# Reading an antibody interface with NirD

The target is NirD, the small subunit of nitrite reductase from Aliikangiella coralliicola. The site consists mostly of loops, with a few strand residues, and mixes charged side chains with nonpolar ones. The binder is an antibody Fv.

Target sequence: MPSENLWTDICDIQDIPPNTGVCAQLNNQQIAIFYLHPEKKLKSIDNFDPIAKASVLSRGIVAEIDGKRVVASPLYKQHFCLDSGRCLQDDEIQVATYQVRMKDNKVQALVIEEEQ

Starting design: VH: QVQLVQSGAEVKKTGSSVKVSCKASGYTPTFYIIHWVRQAPGQALEWMGHFDLDPDSTKYNDKFKGRVTLTVDRSMSTAYMELSSLRSEDTAMYYCKTGEPYDAYWGQGTMVTVSS VL: DIVMTQSPDSLAVSLGERATINCKSSQSIKISGLDFYRLTWYQQKPGQPPKLLIYWGIFRDSGVPDRFSGSGSGTDFTLTISSLQAEDVAVYYCQNYQGGVITFGQGTKVEIK

Predicted structure:
Amino acid sequence: MPSENLWTDICDIQDIPPNTGVCAQLNNQQIAIFYLHPEKKLKSIDNFDPIAKASVLSRGIVAEIDGKRVVASPLYKQHFCLDSGRCLQDDEIQVATYQVRMKDNKVQALVIEEEQ
Amino acid sequence: QVQLVQSGAEVKKTGSSVKVSCKASGYTPTFYIIHWVRQAPGQALEWMGHFDLDPDSTKYNDKFKGRVTLTVDRSMSTAYMELSSLRSEDTAMYYCKTGEPYDAYWGQGTMVTVSS
Amino acid sequence: DIVMTQSPDSLAVSLGERATINCKSSQSIKISGLDFYRLTWYQQKPGQPPKLLIYWGIFRDSGVPDRFSGSGSGTDFTLTISSLQAEDVAVYYCQNYQGGVITFGQGTKVEIK
Repeated sequence: MPSENLWTDICDIQDIPPNTGVCAQLNNQQIAIFYLHPEKKLKSIDNFDPIAKASVLSRGIVAEIDGKRVVASPLYKQHFCLDSGRCLQDDEIQVATYQVRMKDNKVQALVIEEEQ
Repeated sequence: QVQLVQSGAEVKKTGSSVKVSCKASGYTPTFYIIHWVRQAPGQALEWMGHFDLDPDSTKYNDKFKGRVTLTVDRSMSTAYMELSSLRSEDTAMYYCKTGEPYDAYWGQGTMVTVSS
Repeated sequence: DIVMTQSPDSLAVSLGERATINCKSSQSIKISGLDFYRLTWYQQKPGQPPKLLIYWGIFRDSGVPDRFSGSGSGTDFTLTISSLQAEDVAVYYCQNYQGGVITFGQGTKVEIK
């Protein structure tokens, strides 16, 4: 069965303050998108915090730990790596990551649709 | 919903090898660690090792030194556990599991019976 | 390696009564920088794979009844079933994951008295 990849507009890049995140709905997934400075890169992970069982990661504090860009959960403060999705405090724990980009002043997320 | 489906039961002679498969199916969670755990009849759970996909690496329980080989076929979304030089005490139920805490999925188990 | 030691090996409890299972780690399993522990509790019924109950010492997995609770600190941890139900007859395992290694306790069999 063929699959089709679609880039979905999320917001204007100006709507994401430096080193903060926004929450977006992508199909049946709630994702968090972060705009990292000074590197001016977009990163995205699940918004669902698997420890807290709550969709809160977009509200977390962005930081750098041991050369890794991370978000600290606003509820329990564990860190998720924005590149790998892995929890720094417990590497058995991981959240999904998503492809995001900046195009024509829009933040876009890649949707991968697969048929059964 | 993510499922881990394991290969069927095996009957083996001492000194031979067995290779158990564990196919991941479901929508999108990227499994970065697959663990293998066994349980002899009436006995406790025993960790055998893991395959970490980020980056590809393995770690083994020293008890099995050199007898266990863990591999992954990414194109088939399938993990494999091979146990060589089988002994009667290797008779056990063999499980694969993910490492994600809120989505800790276990395969259904593969019974391996080793007889002389 | 961390050793996880459970007690008792078996436990008989009347329906509706409290069941208490203990697990001791050979060294601290505290998550650095957090007030949580790398301690997992599993329930296993005959012929089935283990089912996750509690993670990080205190958090119930989704769908796990409120009668199950985890507690403890340092090296001493407890799984409590506040009012034992017939479907709770199983073997319970504590587990630690640290340094890439999983370590299980030897298990505690819970039966109806």

Every structure and outcome here is a computed prediction, untested by experiment. Numbering is sequential along each chain. Binder residues carry the label VH or VL, and unlabelled residues belong to NirD. Each variant is built on and compared with the current lead, initially the starting design.

## 1. VH F31→N and VH E100→K

What happens when VH F31→N in CDR-H1 is combined with VH E100→K in CDR-H3?

Result: The variant ranks higher and becomes the current lead. The phenylalanine has no steady contact, whereas the asparagine rests against Q94. The glutamate grazes E92 and Q94, the lysine only E92. Removing a negative charge near E92 may help, but neither mutation is tested alone.

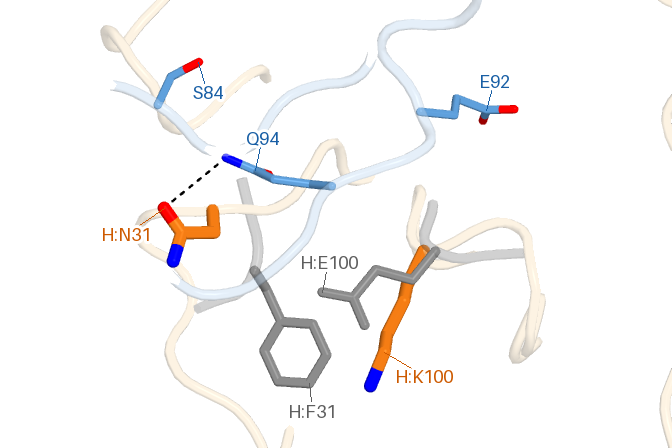
VH F31→N and VH E100→K near S84, E92 and Q94, with old side chains gray, new ones orange and target residues blue. Each close-up shows one of several predicted models, with close polar atoms joined by dashes; only those that persist from model to model count as bonds in the text.

## 2. VL I31→L

Does swapping isomers in CDR-L1, VL I31→L, matter?

Result: Predicted affinity is higher, and the mutation is carried forward. Both side chains pack against Q89, so the contacts do not explain the gain. Leucine's different branching may simply fit better.

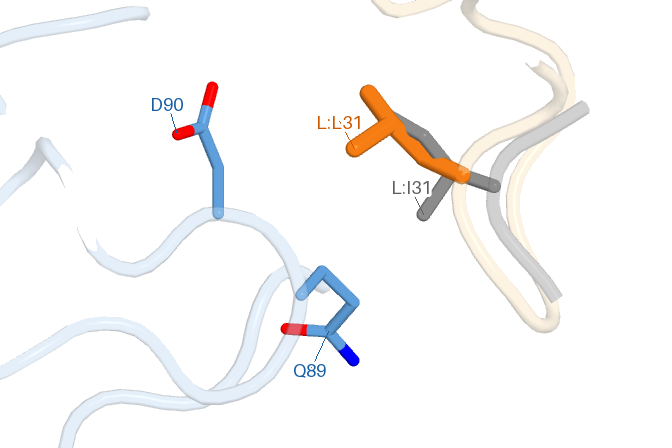
VL I31→L beside Q89 and D90.

## 3. VL L31→A and VL Y55→K

How does the design take VL L31→A together with the framework mutation VL Y55→K?

Result: It ranks far lower, so the current lead stays. The complex can no longer be modelled with confidence. In the current lead, the leucine covers Q89, while the tyrosine lies against I51 and hydrogen-bonds to its backbone. Alanine offers less surface and lysine brings charge to a nonpolar neighbour; either could be responsible.

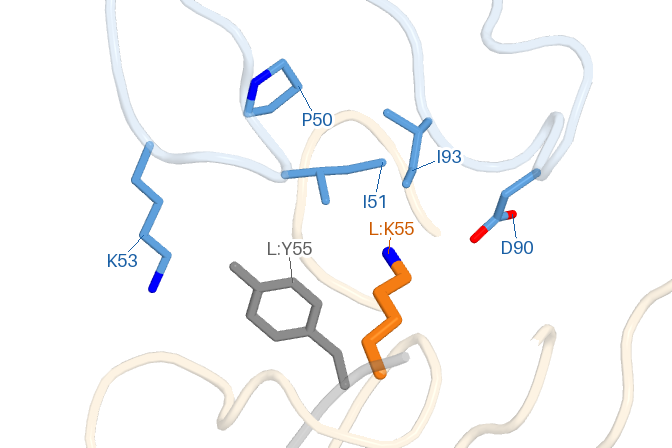
VL Y55→K with P50, I51, K53, D90 and I93.

## 4. VH P101→A and VL F59→Y

What about VH P101→A in CDR-H3 with VL F59→Y in CDR-L2?

Result: The pair is predicted to be very harmful and is dropped. No reliable binding arrangement emerges. Before mutation, the proline sits against E92 and I93, and the phenylalanine against I51 and Y76. This variant cannot tell us which change matters more.

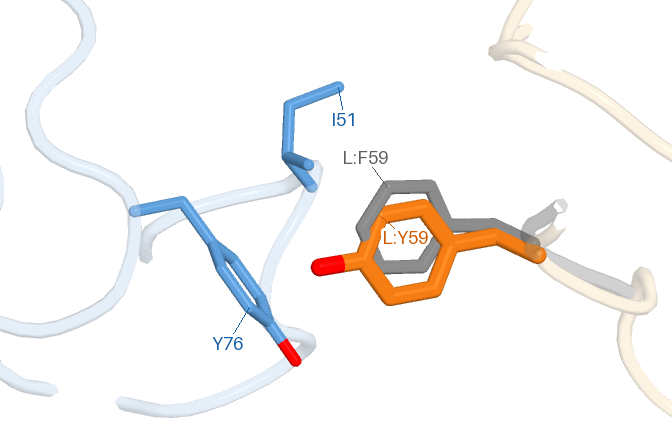
VL F59→Y near I51 and Y76, with the variant laid onto the earlier design's pose.

## 5. VH P101→G and VL D61→E

Suppose we pair VH P101→G with VL D61→E in CDR-L2: what follows?

Result: This variant is expected to be a stronger binder and takes over as the current lead. Proline's packing on E92 and I93 gives way to a hydrogen bond between the glycine and E92 backbones. Glycine is flexible and has the backbone NH that proline lacks, which may permit this. The longer glutamate forms a salt bridge with K53, which the aspartate only brushes. Nearby, VH K100 takes up contact with I93 as VH Y102 and VL W56 lose it. The credit cannot be divided between the mutations.

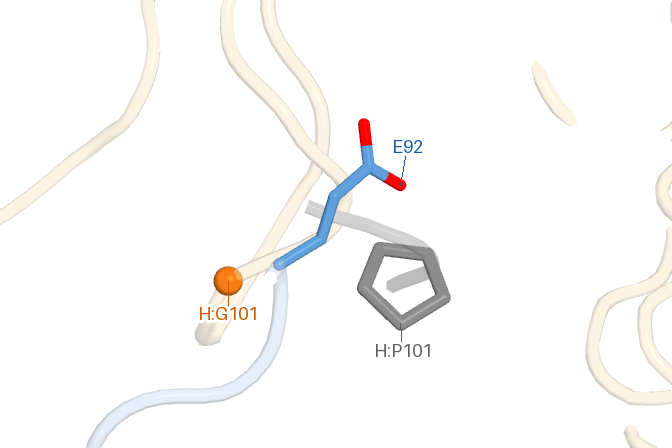
VH P101→G beside E92, with the old binder laid onto the new pose.

## 6. VH I33→V

What does removing one carbon in CDR-H1, VH I33→V, do?

Result: Predicted affinity is lower, and the isoleucine stays. It packs against D91 and E92, whereas valine only skims R86, probably because it is too short. A salt bridge appears between VH K97 and E92 but does not compensate.

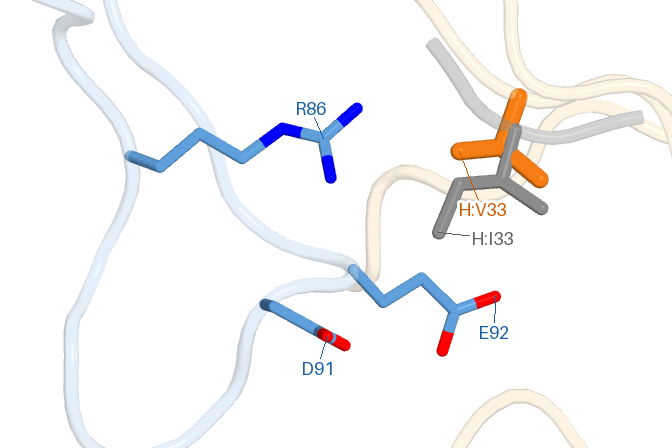
VH I33→V among R86, D91 and E92.

## 7. VL F59→Y

How does VL F59→Y fare alone?

Result: The variant ranks far lower and is set aside. Tyrosine keeps the contact with Y76 but loses I51, and VH Y102 loses its hydrogen bond to D46. The added hydroxyl seems to suit this nonpolar patch poorly, which could also account for variant 4.

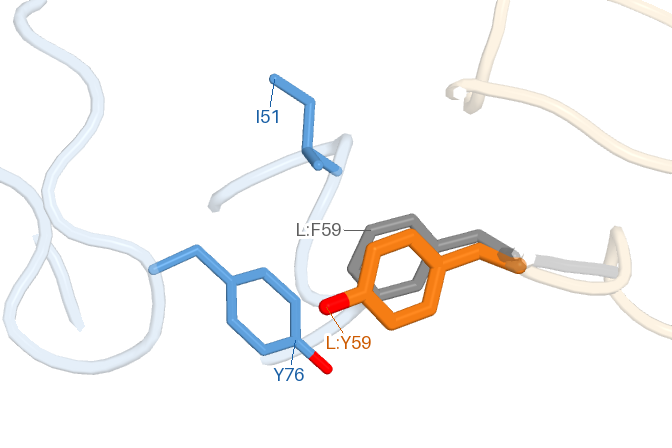
VL F59→Y with I51 and Y76.

## 8. VH G99→L and VH G101→P

What if both CDR-H3 glycines change, through VH G99→L and VH G101→P?

Result: A much weaker binder is expected, so both glycines remain. Leucine packs on E92 and Q94, where glycine hardly reaches E92. Proline, however, loses the backbone bond to E92 and only grazes P50 and Q94. VH I33 and VH H35 also let go of E92. Bulk, stiffness or both may displace the loop.

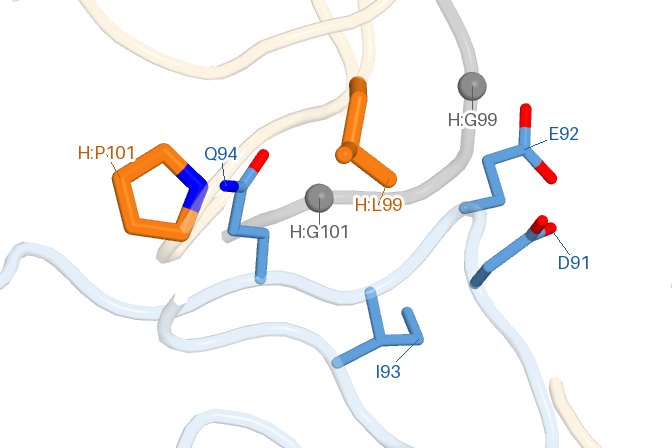
VH G99→L and VH G101→P along D91, E92, I93 and Q94.

## 9. VH I33→T and VH D52→Y

Where does VH I33→T with VH D52→Y in CDR-H2 take us?

Result: The design ranks far lower and is discarded. Its placement on NirD is uncertain. The mutations remove both the isoleucine that covers D91 and E92 and the aspartate that forms a salt bridge with R86. Either loss could contribute.

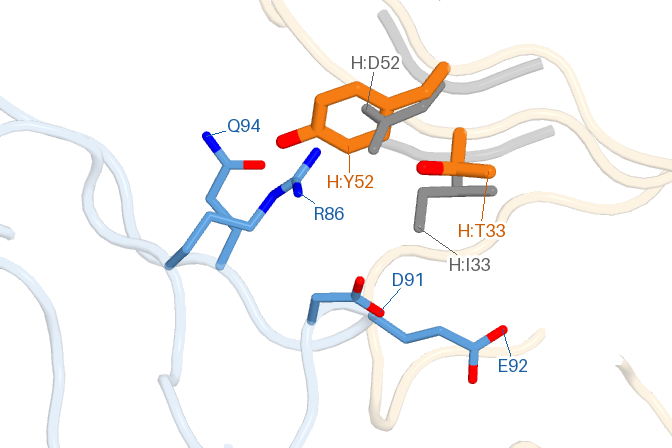
VH I33→T and VH D52→Y near R86, D91, E92 and Q94, with the variant laid onto the earlier design's pose.

## 10. VL Y55→F

What is the effect of deleting a hydroxyl with VL Y55→F?

Result: The mutation is predicted to be harmless but brings no gain, so the current lead stays. The ring still lies against I51, although the hydrogen bond to that backbone disappears, as does the salt bridge from VL E61 to K53. Neither bond appears essential.

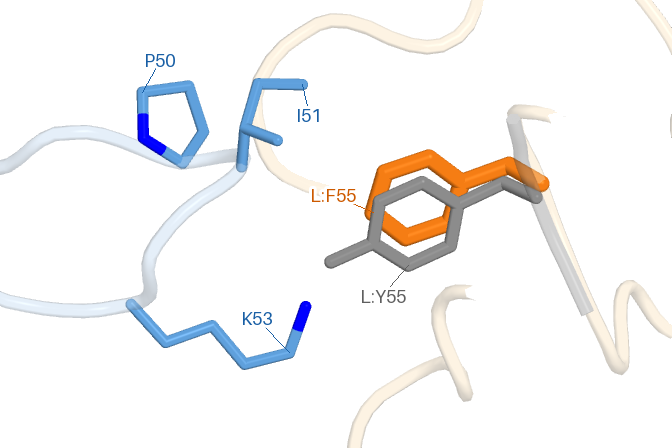
VL Y55→F with P50, I51 and K53.

## 11. VH G101→D and VL E61→D

How do two aspartates, VH G101→D and VL E61→D, perform?

Result: Predicted affinity is much lower, and neither is kept. The VL aspartate preserves the salt bridge to K53. The VH aspartate loses glycine's backbone bond and makes only glancing contact with E92 and Q94. An acid beside E92 is the likelier cause, though it is not isolated.

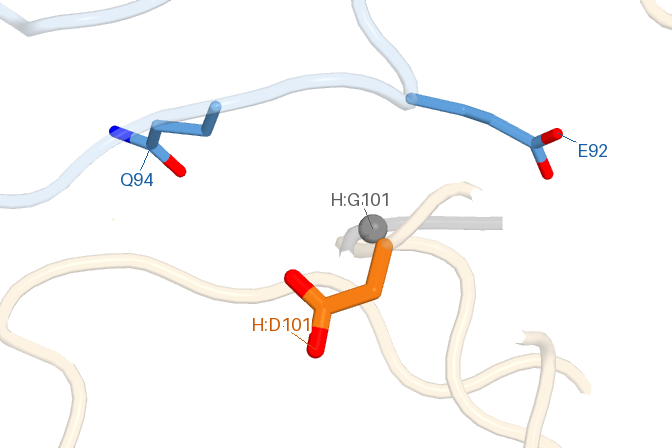
VH G101→D near E92 and Q94.

## 12. VH D52→E and VL F59→K

What comes of combining VH D52→E with VL F59→K?

Result: The combination is predicted to be very harmful and is not carried forward. No trustworthy complex is obtained. Glutamate keeps the charge that pairs with R86 but changes its reach, while lysine replaces the ring against I51 and Y76. Variant 7 makes the lysine a suspect, without clearing the glutamate.

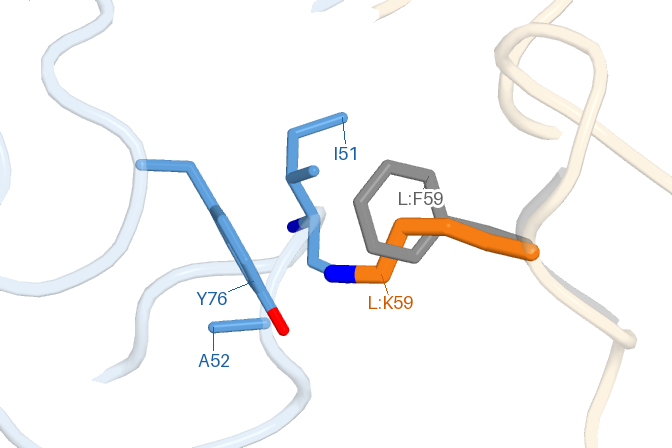
VL F59→K near I51, A52 and Y76, with the variant laid onto the earlier design's pose.

## 13. VH D52→F

What happens when charge is traded for a ring, VH D52→F?

Result: The variant ranks lower, so the aspartate stays. That aspartate pairs with R86 but sits near the like charge of D91. Phenylalanine packs on both, yet the salt bridge goes, along with the backbone bond from VH G101 to E92. These losses apparently outweigh any relief from repulsion.

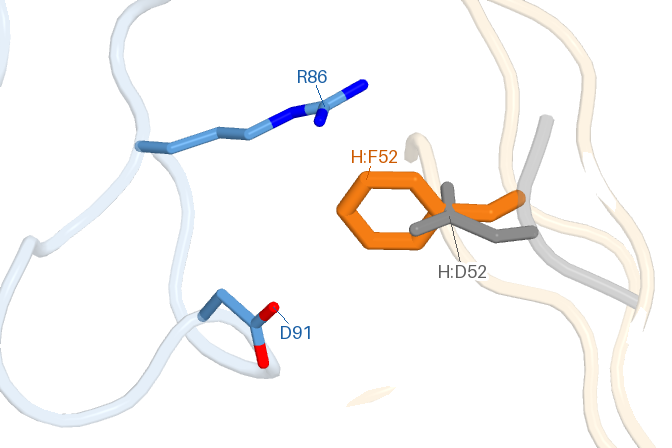
VH D52→F beside R86 and D91.

## 14. VH H35→R

How does VH H35→R in CDR-H1 change things?

Result: It is expected to be a far weaker binder and is dropped. Histidine hydrogen-bonds to E92. Arginine packs on E92, forms a salt bridge with it and bonds to the D91 backbone, but VH I33 loses its packing on both. The longer side chain may crowd its neighbour, so attractive new contacts can mislead.

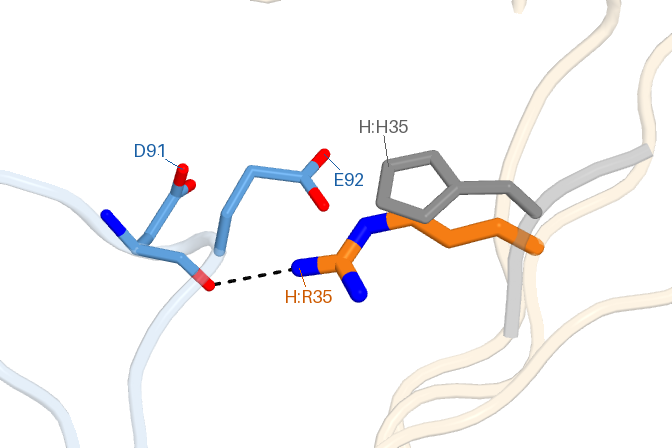
VH H35→R with D91 and E92, with the old binder laid onto the new pose.

## 15. VH G101→I and VL Y97→H

What does VH G101→I do alongside VL Y97→H in CDR-L3?

Result: Predicted affinity is lower, leaving the current lead unchanged. Isoleucine replaces the backbone bond with packing on E92 and I93. Histidine keeps tyrosine's contact with E92 but shifts its hydrogen bond and remaining packing from D91 to D90. VH I33 again loses D91 and E92. Either mutation may drive this rearrangement.

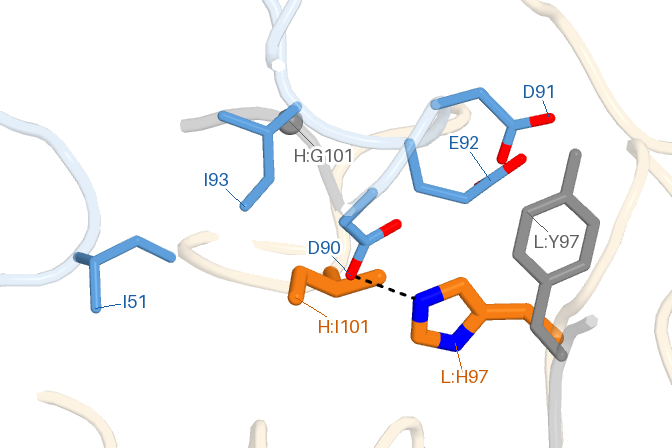
VH G101→I and VL Y97→H with I51, D90, D91, E92 and I93.

## What the predictions favor

The best design is variant 5, which ranks far above the start and has a confidently modelled interface. It carries VH F31→N, VH E100→K, VH P101→G, VL I31→L and VL D61→E.

Final design: VH: QVQLVQSGAEVKKTGSSVKVSCKASGYTPTNYIIHWVRQAPGQALEWMGHFDLDPDSTKYNDKFKGRVTLTVDRSMSTAYMELSSLRSEDTAMYYCKTGKGYDAYWGQGTMVTVSS VL: DIVMTQSPDSLAVSLGERATINCKSSQSIKLSGLDFYRLTWYQQKPGQPPKLLIYWGIFRESGVPDRFSGSGSGTDFTLTISSLQAEDVAVYYCQNYQGGVITFGQGTKVEIK

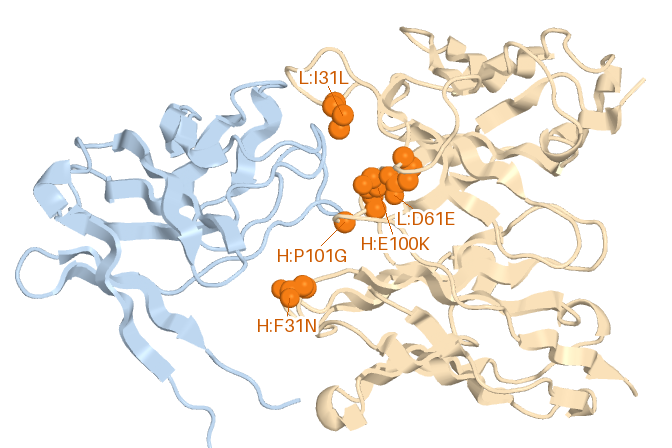
The whole final complex, with NirD pale blue, the binder pale orange and side chains that differ from the start as orange spheres.

Around the acidic D91 and E92, the predictions favor a close fit: isoleucine at VH 33 for packing, histidine at VH 35 and tyrosine at VL 97 for hydrogen bonds, and glycine at VH 101 for a backbone bond. Next door, R86 is best served by aspartate at VH 52.

Around I51, they favor aromatic rings: phenylalanine at VL 59, and either tyrosine or phenylalanine at VL 55. Leucine at VL 31 suits Q89, and glutamate at VL 61 reaches K53, though that bridge seems dispensable. VL W56, against I51 and D90, and VH Y102, against F48 and P50, also carry the modelled interface but are never varied.

The predictions argue against a polar group at VL 59, a shorter side chain at VH 33, arginine at VH 35 and loss of the acid at VH 52. Paired mutations also suggest caution about replacing the CDR-H3 glycines. An added contact seems of little use here if it disturbs the fit around D91 and E92.